User: The target is an N-acetyltransferase domain-containing protein from Rhodobacterales.

Target sequence: MNNTVENIYKTPCLTIRNFADSDWKRLQGFGGKPQVARMMMSLKSPWSEQDVKIWMKRAPYCGRLGFRAGIYLGADLIGFVGIGGNPASCAYAIDPDYWGKGYASEAFHGLLSHCFKHLGLEFVEADHFTDNPASGRILQKSGFVQTGTDMGESAARLEPAPNITYRLTKSQFKAKTDEIS

Starting minibinder: MRSRFAGYDPEELKRRFDRLLRRLRRSAPEKIAEFRRRFRERLGTPEPTLSNAAEAFEFLRDFVFTIADFFGAQ

Predicted structure:
């Protein structure tokens, strides 16, 4: 691809697209905050320039599963989504300055819709730490069903933390979307 | 101390190691051969031991945090 800035999908308020090279500082700024990083597996706090740049470039969208992408409100990078692995798992994060406005739910629903409809996704896994119940509400709103609990690791934590695991199939997503509509 | 886990119970670290390795195997199975090669080179053993549990666990954490990024939603 000659163009690394490519729209993947849009939602009413948001554009999801590949990071631009210049986004590293903005990404470092919100992703390196302890209240974000401690809720994720592989984000560090503090998060070095070198590590952010590597992370940002690792999995660009190329028309298939296995990518991370930025969540944009107009020109502003406010978060990211990701999906990858086999079996696939997914993640999202929103800059704390933009919490409480429905952007995480909007971007995440769009991710699931795009991947189920266009990228051949059949099912996906997710999890969250128990001290992040807002994530649980977003997962359940999308139709995820709890599969269990375990103890999770995070680059921003020394001790393991209680973790809740979930799974979502294409049919469960469709059923949940039909129920709401 | 260079390892931040040196004061931890080695058997608990082994349980944490096994749990994290299972997650890596599920999410990025293609990386397992590379992990095993690097682990053997760095630790000198094919598996964690009681005497190297802290270093072994720290090595696995570092590997996972740099390579496998799709383990959950937050």
């Amino acid at each position: 691809m000659n163009n690394t800035v490519e729209n993947i999908y849009k939602t009413p308020c948001l554009t999801i697209r590949n990071f631009a090279d210049s986004d590293w500082k903005r990404l470092q700024g919100f992703g390196g905050k302890p209240q974000v990083a401690r809720m994720m597996m592989s984000l560090k706090s503090p998060w070095s320039e070198q590590d952010v740049k590597i992370w940002m470039k690792r999995a660009p969208y190329c028309g298939r599963l296995g990518f991370r992408a930025g969540i944009y409100l107009g020109a502003d990078l406010i978060g990211f989504v990701g999906i990858g692995g086999n079996p696939a798992s997914c993640a999202y994060a929103i800059d704390p300055d933009y919490w409480g406005k429905g952007y995480a739910s909007e971007a995440f629903h769009g991710l699931l819709s795009h991947c189920f409809k266009h990228l051949g996704l059949e099912f996906v896994e997710a999890d969250h730490f128990t001290d992040n119940p807002a994530s649980g509400r977003i997962l359940q709103k999308s139709g995820f069903v709890q599969t269990g609990t375990d103890m999770g690791e995070s680059a921003a934590r020394l001790e393991p933390a209680p973790n809740i695991t979930y799974r979502l199939t294409k049919s469960q997503f469709k059923a949940k979307t039909d129920e709401i509509s | 101390m260079r390892s931040r886990f040196a004061g931890y119970d080695p058997e608990e670290l082994k349980r944490r190691f096994d749990r994290l390795l299972r997650r890596l195997r599920r999410s990025a199975p293609e990386k397992i051969a590379e992990f095993r090669r690097r682990f053997r080179e760095r630790l000198g053993t094919p598996e964690p031991t009681l005497s190297n549990a802290a270093e072994a666990f720290e090595f696995l954490r570092d590997f996972v945090f740099t390579i496998a990024d799709f383990f959950g939603a937050q």

Model: All structures and binding changes here are computed predictions, not measurements.

User: How does binding respond to changing the binder's phenylalanine 5 to leucine, arginine 16 to proline, phenylalanine 65 to leucine and aspartate 69 to leucine?

Model: Predicted binding is greatly reduced, with no reliable pose. Arg16 and Asp69 give up the charges that pair with target Glu153, Arg58 and Arg68, and proline may distort the binder's first helix.

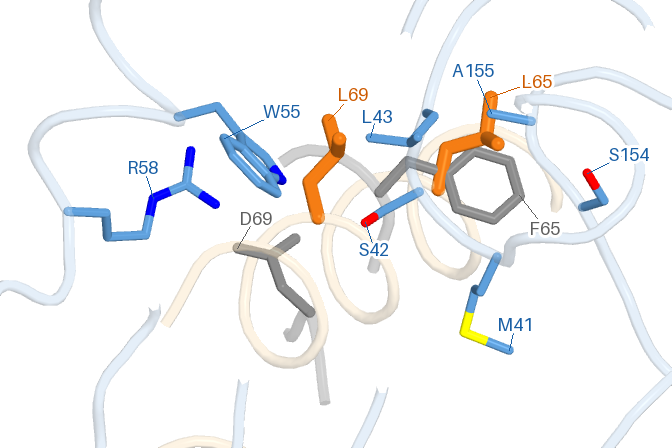
Leucines 65 and 69 overlaid near target Met41 and Arg58, with old side chains gray, new ones orange and target residues blue. Dashes in these pictures mark polar contacts in a single prediction; only those that persist from model to model count as bonds in the text.

User: Is the interface damaged by arginine 16 to glutamine, phenylalanines 65 and 70 to methionine, and alanine 73 to tyrosine?

Model: Yes, predicted binding suffers badly, and the pose is uncertain. Flexible methionines may poorly replace rings lying against target Met41 and Phe67, while tyrosine may crowd the binder's tail.

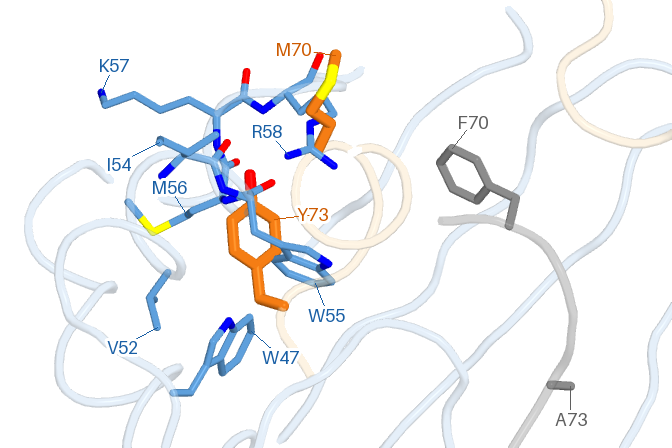
Binder Tyr73 and Met70 overlaid, with target Trp55 and Arg58.

User: Does changing leucine 20 to phenylalanine, proline 29 to valine, phenylalanine 57 to asparagine and isoleucine 67 to leucine weaken binding?

Model: Yes, severely in the model, which cannot place this mutant confidently. Helical Leu20 and Phe57 originally rest against target Glu153, so reshaping both may disturb that packing.

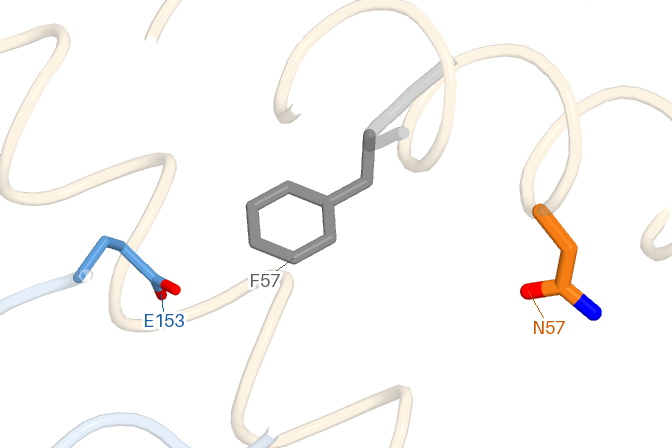
Binder Asn57 overlaid near target Glu153.

User: Indicate whether arginine 61 to leucine with isoleucine 67 to threonine raises, lowers or preserves binding.

Model: It lowers predicted binding sharply. In the third helix, leucine cannot reproduce Arg61's salt bridge to target Glu153 or its hydrogen bond to the Arg157 backbone. Thr67's new backbone bond to target Arg58 apparently cannot compensate.

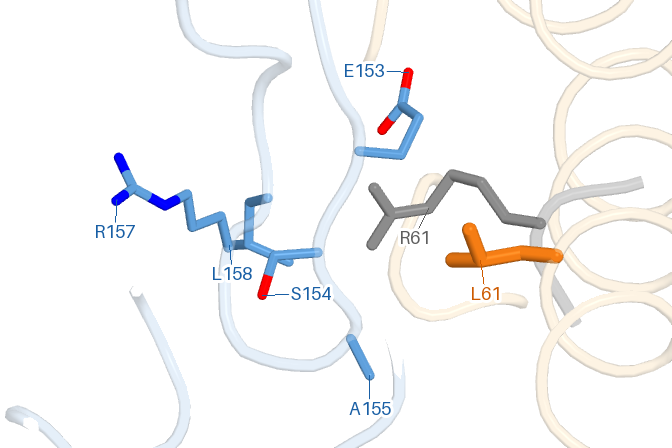
Binder Leu61 with target Glu153 and Arg157.

User: Is the interaction reinforced by arginine 23 to lysine, lysine 31 to tyrosine, threonine 66 to serine and phenylalanine 70 to methionine?

Model: No, it is predicted to weaken. Lys23 trades target Met41 and Asp127 for Asp150 and Met151. Of Phe70's broad contact with the target's strands, Met70 keeps only Gly84, suggesting that surface prefers a flat ring.

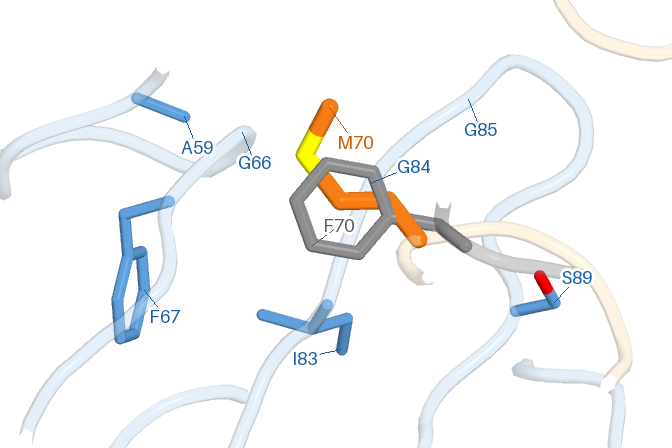
Binder Met70 with target Phe67 and Gly84.

User: Summarise the effect of leucine 20 to alanine, phenylalanine 65 to tyrosine, aspartate 69 to glycine and glutamine 74 to asparagine.

Model: Much weaker modelled binding. Tyr65 retains most packing, but Ala20 no longer reaches target Glu153, and Gly69 forfeits salt bridges to target Arg58 and Arg68. Asn74 shifts its backbone bonds to target Met39 and Asp127.

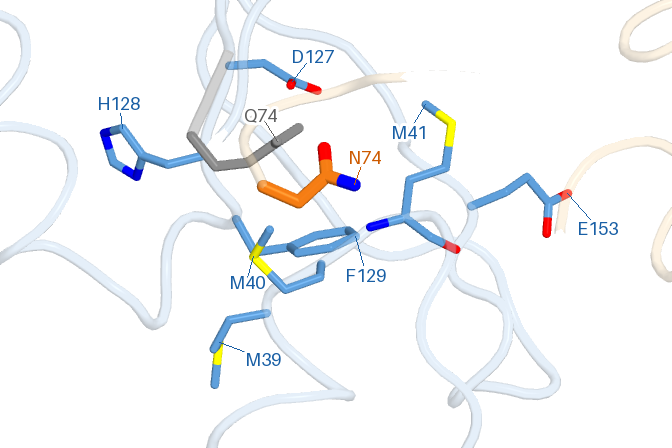
Binder Asn74 with target Met39 and Asp127.

User: Would phenylalanine 70 to leucine with glycine 72 to alanine damage the interface?

Model: Yes, predicted binding suffers greatly, leaving no dependable pose. Leucine may cover the target's Gly82 to Gly84 strand less well, and alanine may restrict the tail's backbone.

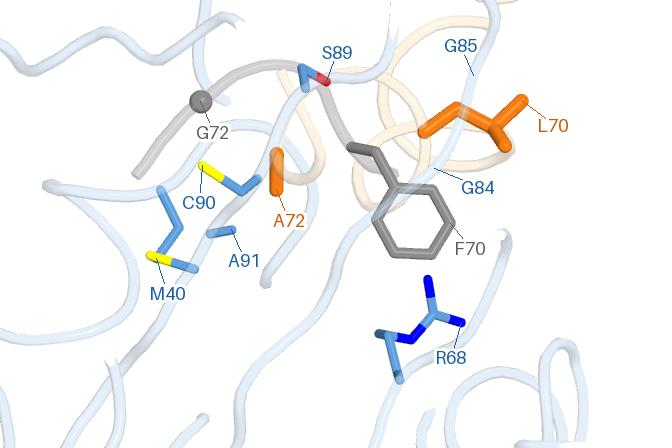
Binder Leu70 and Ala72 overlaid near target Gly84 and Ser89.

User: Does valine 64 to proline with aspartate 69 to serine weaken binding?

Model: Yes, the predicted loss is large and the placement unclear. Val64 only grazes target Met41, but proline could break the third helix, while serine lacks Asp69's charge for the target's arginines.

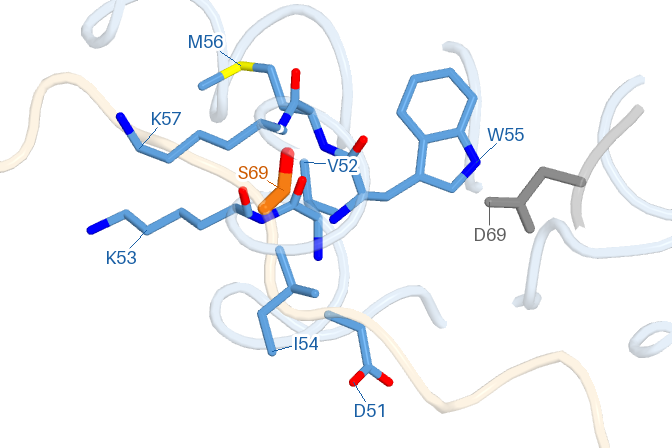
Binder Ser69 overlaid, with target Ile54 and Trp55.

User: Does phenylalanine 5 to isoleucine with alanine 73 to serine raise, lower or preserve binding?

Model: It lowers computed binding steeply. The original loop residues lean on target Leu158 and Tyr92, respectively. Without a trustworthy pose, contacts do not explain why modest replacements cost so much.

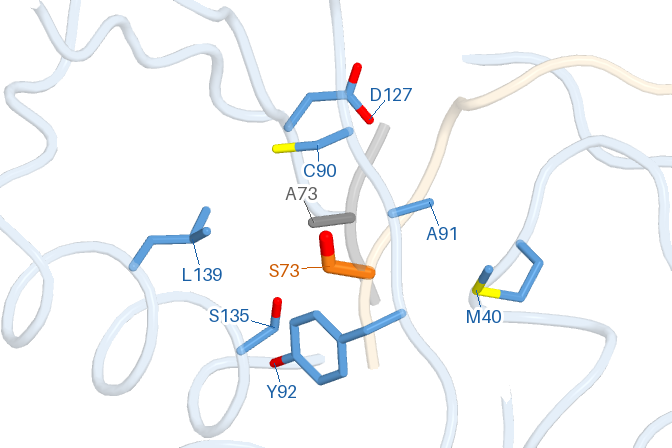
Binder Ser73 with target Cys90 and Tyr92.

User: Are arginine 4 to phenylalanine and glutamine 74 to phenylalanine likely to reinforce the interaction?

Model: No, it is badly undermined in the prediction, with no settled pose. Arg4 originally touches target Leu158, and Gln74 target Met40. Rigid rings may fit these spots poorly.

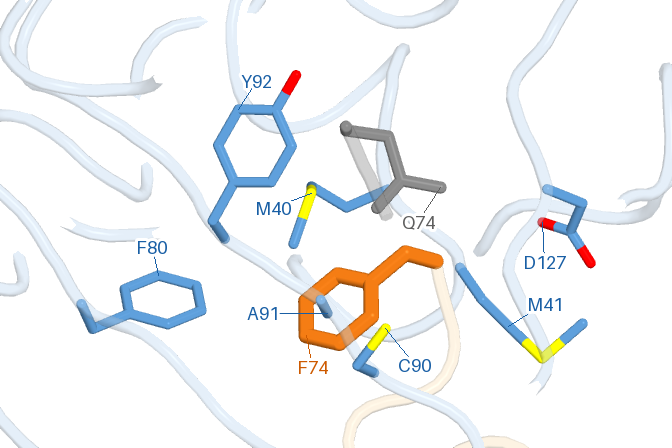
Binder Phe74 overlaid near target Met40 and Tyr92.

User: Summarise the consequence of arginine 16 to glutamate with isoleucine 67 to leucine.

Model: Greatly reduced predicted binding, without a reliable pose. Ile67 has little contact, so the likelier cause is putting a negative charge where Arg16 pairs with target Glu153.

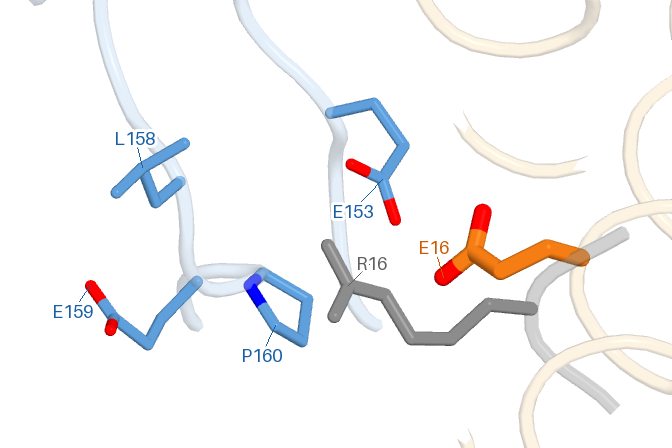
Binder Glu16 overlaid near target Glu153 and Glu159.

User: Is the interface harmed by lysine 14 to glutamine, serine 27 to lysine, alanine 68 to proline and glutamine 74 to serine?

Model: No, predicted binding benefits, and this mutant becomes the incumbent. At the first helix's end, Lys27 keeps the backbone bond to target Asn86, adding hydrogen bonds to Pro87 and Ser89 and a salt bridge to Glu125. Pro68 meets target Ala59, and Ser74 rests against target Tyr92. Lysine's reach and charge plausibly help, though no replacement is isolated.

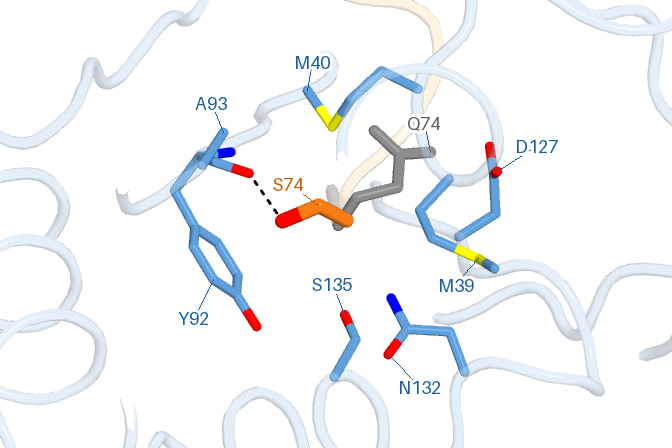
Binder Ser74 with target Tyr92, Asn132 and Ser135.

User: Does phenylalanine 57 to leucine with threonine 66 to asparagine weaken the incumbent's binding?

Model: No, it strengthens modelled binding, and both third-helix replacements carry forward. Leu57 loses contact with target Glu153, but Asn66 adds a side-chain hydrogen bond to target Arg58, which may outweigh that loss.

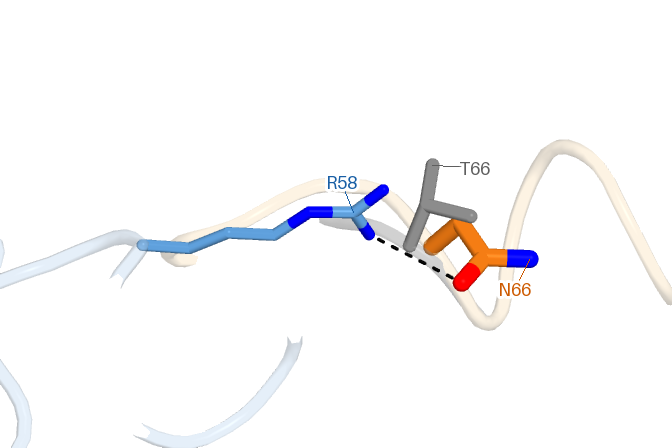
Binder Asn66 with target Arg58.

User: Indicate how binding moves with leucine 20 to arginine, asparagine 66 to glutamine, aspartate 69 to tyrosine and phenylalanine 71 to tryptophan.

Model: Predicted binding falls far. The incumbent's tail sits differently from the starting design's, with Phe71 covering the target's strands and Asp69 bonding backbone to backbone with target Gly85. Tyr69 loses that bond, and Trp71 loses target Arg68 and Gly84. Binder Arg16 also loses its salt bridge, perhaps disturbed by nearby Arg20.

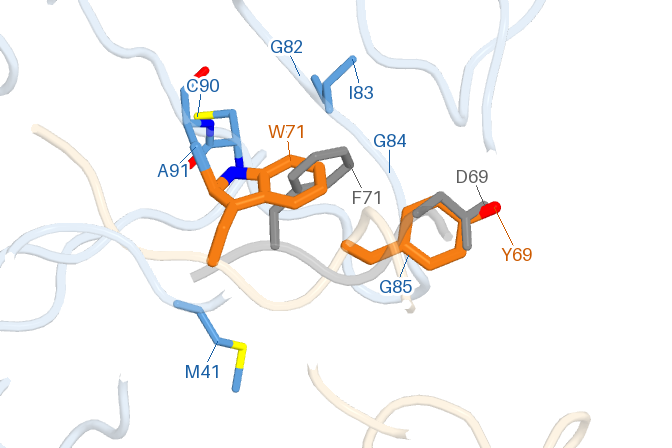
Binder Trp71 and Tyr69 with target Ile83 and Gly85.

User: Is binding reinforced by arginine 2 to glutamate, alanine 28 to valine, isoleucine 67 to aspartate and phenylalanine 70 to methionine?

Model: Yes, in the prediction, making this the incumbent. The contacts hardly explain it: Glu2 and Val28 have no stable partners, and Asp67 only brushes target Arg68. With Phe71 on the strands, Phe70 has only target Met41 to lose, which may make methionine tolerable here.

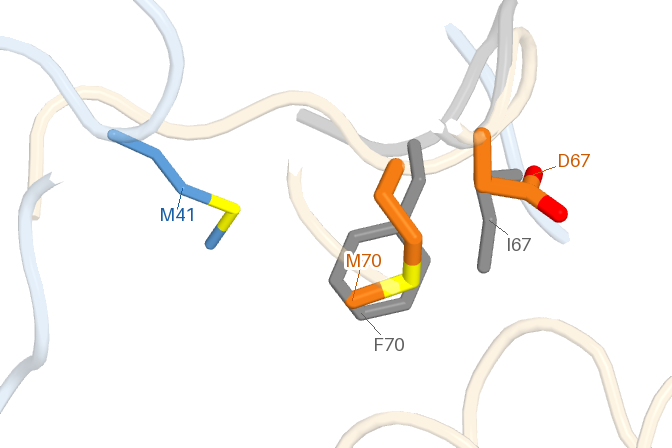
Binder Met70 and Asp67 with target Met41.

User: Summarise the effect of arginines 4 and 26 to lysine, proline 68 to alanine and aspartate 69 to isoleucine.

Model: Much lower expected binding. Lys4 keeps its packing, but the shorter Lys26 misses the salt bridge to target Glu125. Ala68 leaves target Arg58, and Ile69 exchanges the backbone bond to target Gly85 for packing against Arg58 and Ala59.

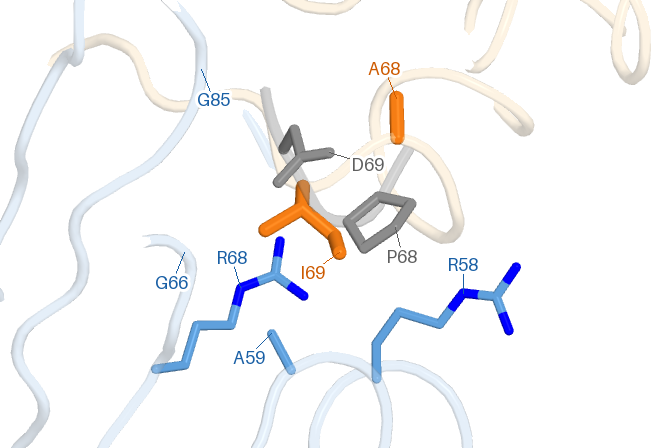
Binder Ile69 and Ala68 with target Arg58 and Gly85.

User: Would lysine 27 to arginine, alanine 56 to tyrosine, glycine 72 to arginine and serine 74 to asparagine damage the interface?

Model: Yes, predicted binding suffers heavily. Arg27 and Arg72 lose backbone bonds to target Asn86 and Met41, respectively. Arg72 pairs with target Asp127, but Ser74's bond there disappears, suggesting that added bulk displaces the tail.

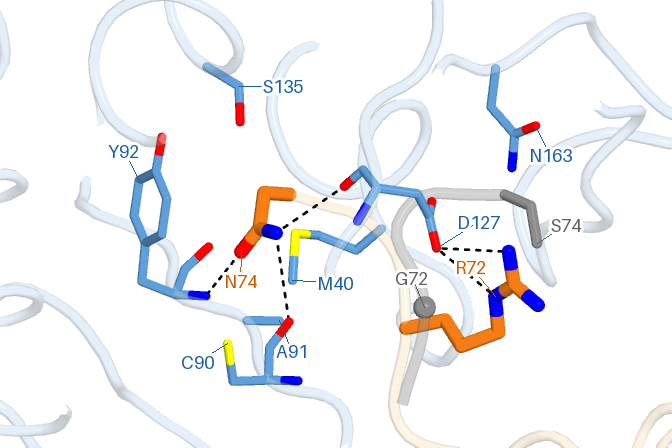
Binder Asn74 and Arg72 with target Tyr92 and Asp127.

User: Does arginine 19 to lysine with leucine 20 to aspartate weaken binding?

Model: Yes, greatly in the model, with no convincing pose. Aspartate may repel target Glu153, and lysine may not preserve Arg19's bond to the target's Met151 backbone.

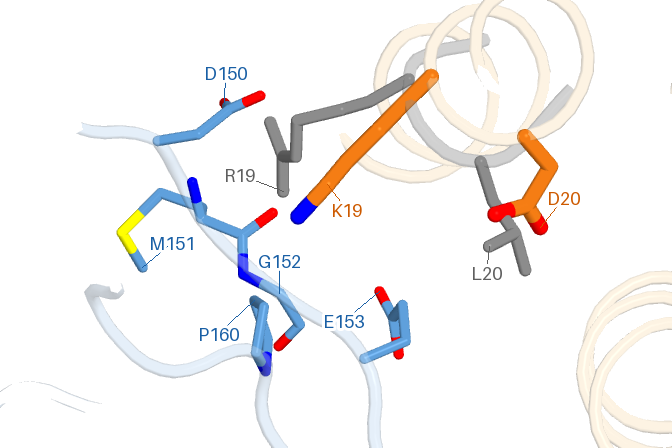
Binder Lys19 and Asp20 overlaid near target Met151 and Glu153.

User: Which design is best overall, and what does this target want?

Model: The incumbent, with a confidently modelled interface and far better predicted binding than the start: MESRFAGYDPEELQRRFDRLLRRLRRKVPEKIAEFRRRFRERLGTPEPTLSNAAEALEFLRDFVFNDPDMFGAS

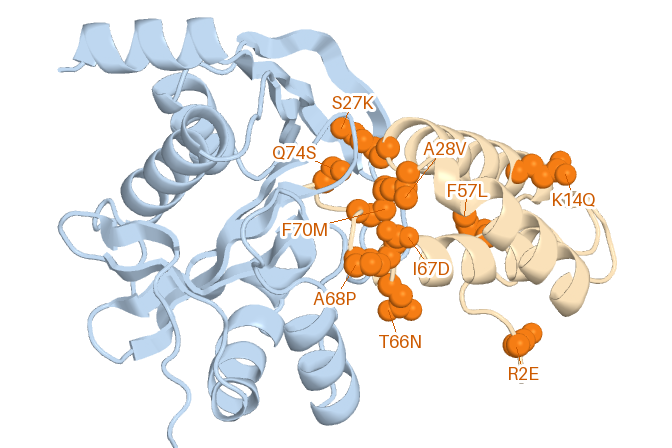
The final complex, with the target pale blue, the binder pale orange and changed side chains as orange spheres.

The predictions favor long, positive helical side chains facing the target's acids: Arg16 and Arg61 at Glu153, Arg23 at Asp127, and Arg26 and Lys27 at Glu125. Nonpolar packing accompanies them, with Phe5 on target Leu158, Leu20 on target Glu153 and Phe65 across target Met41 and Ala155.

Toward the tail, they favor polar Asn66 and compact Pro68 beside target Arg58, and a phenylalanine, here Phe71, across target Gly82 to Gly84. Binder Asp69 and the small Gly72 and Ser74 supply hydrogen bonds to target Gly85, Met41 and Asp127, respectively.

They disfavor acids near target Glu153, prolines within the contacting helices, loss of the interface arginines or Asp69, and bulk at the tail's tip. Because every mutant combines replacements, these individual preferences remain inferences.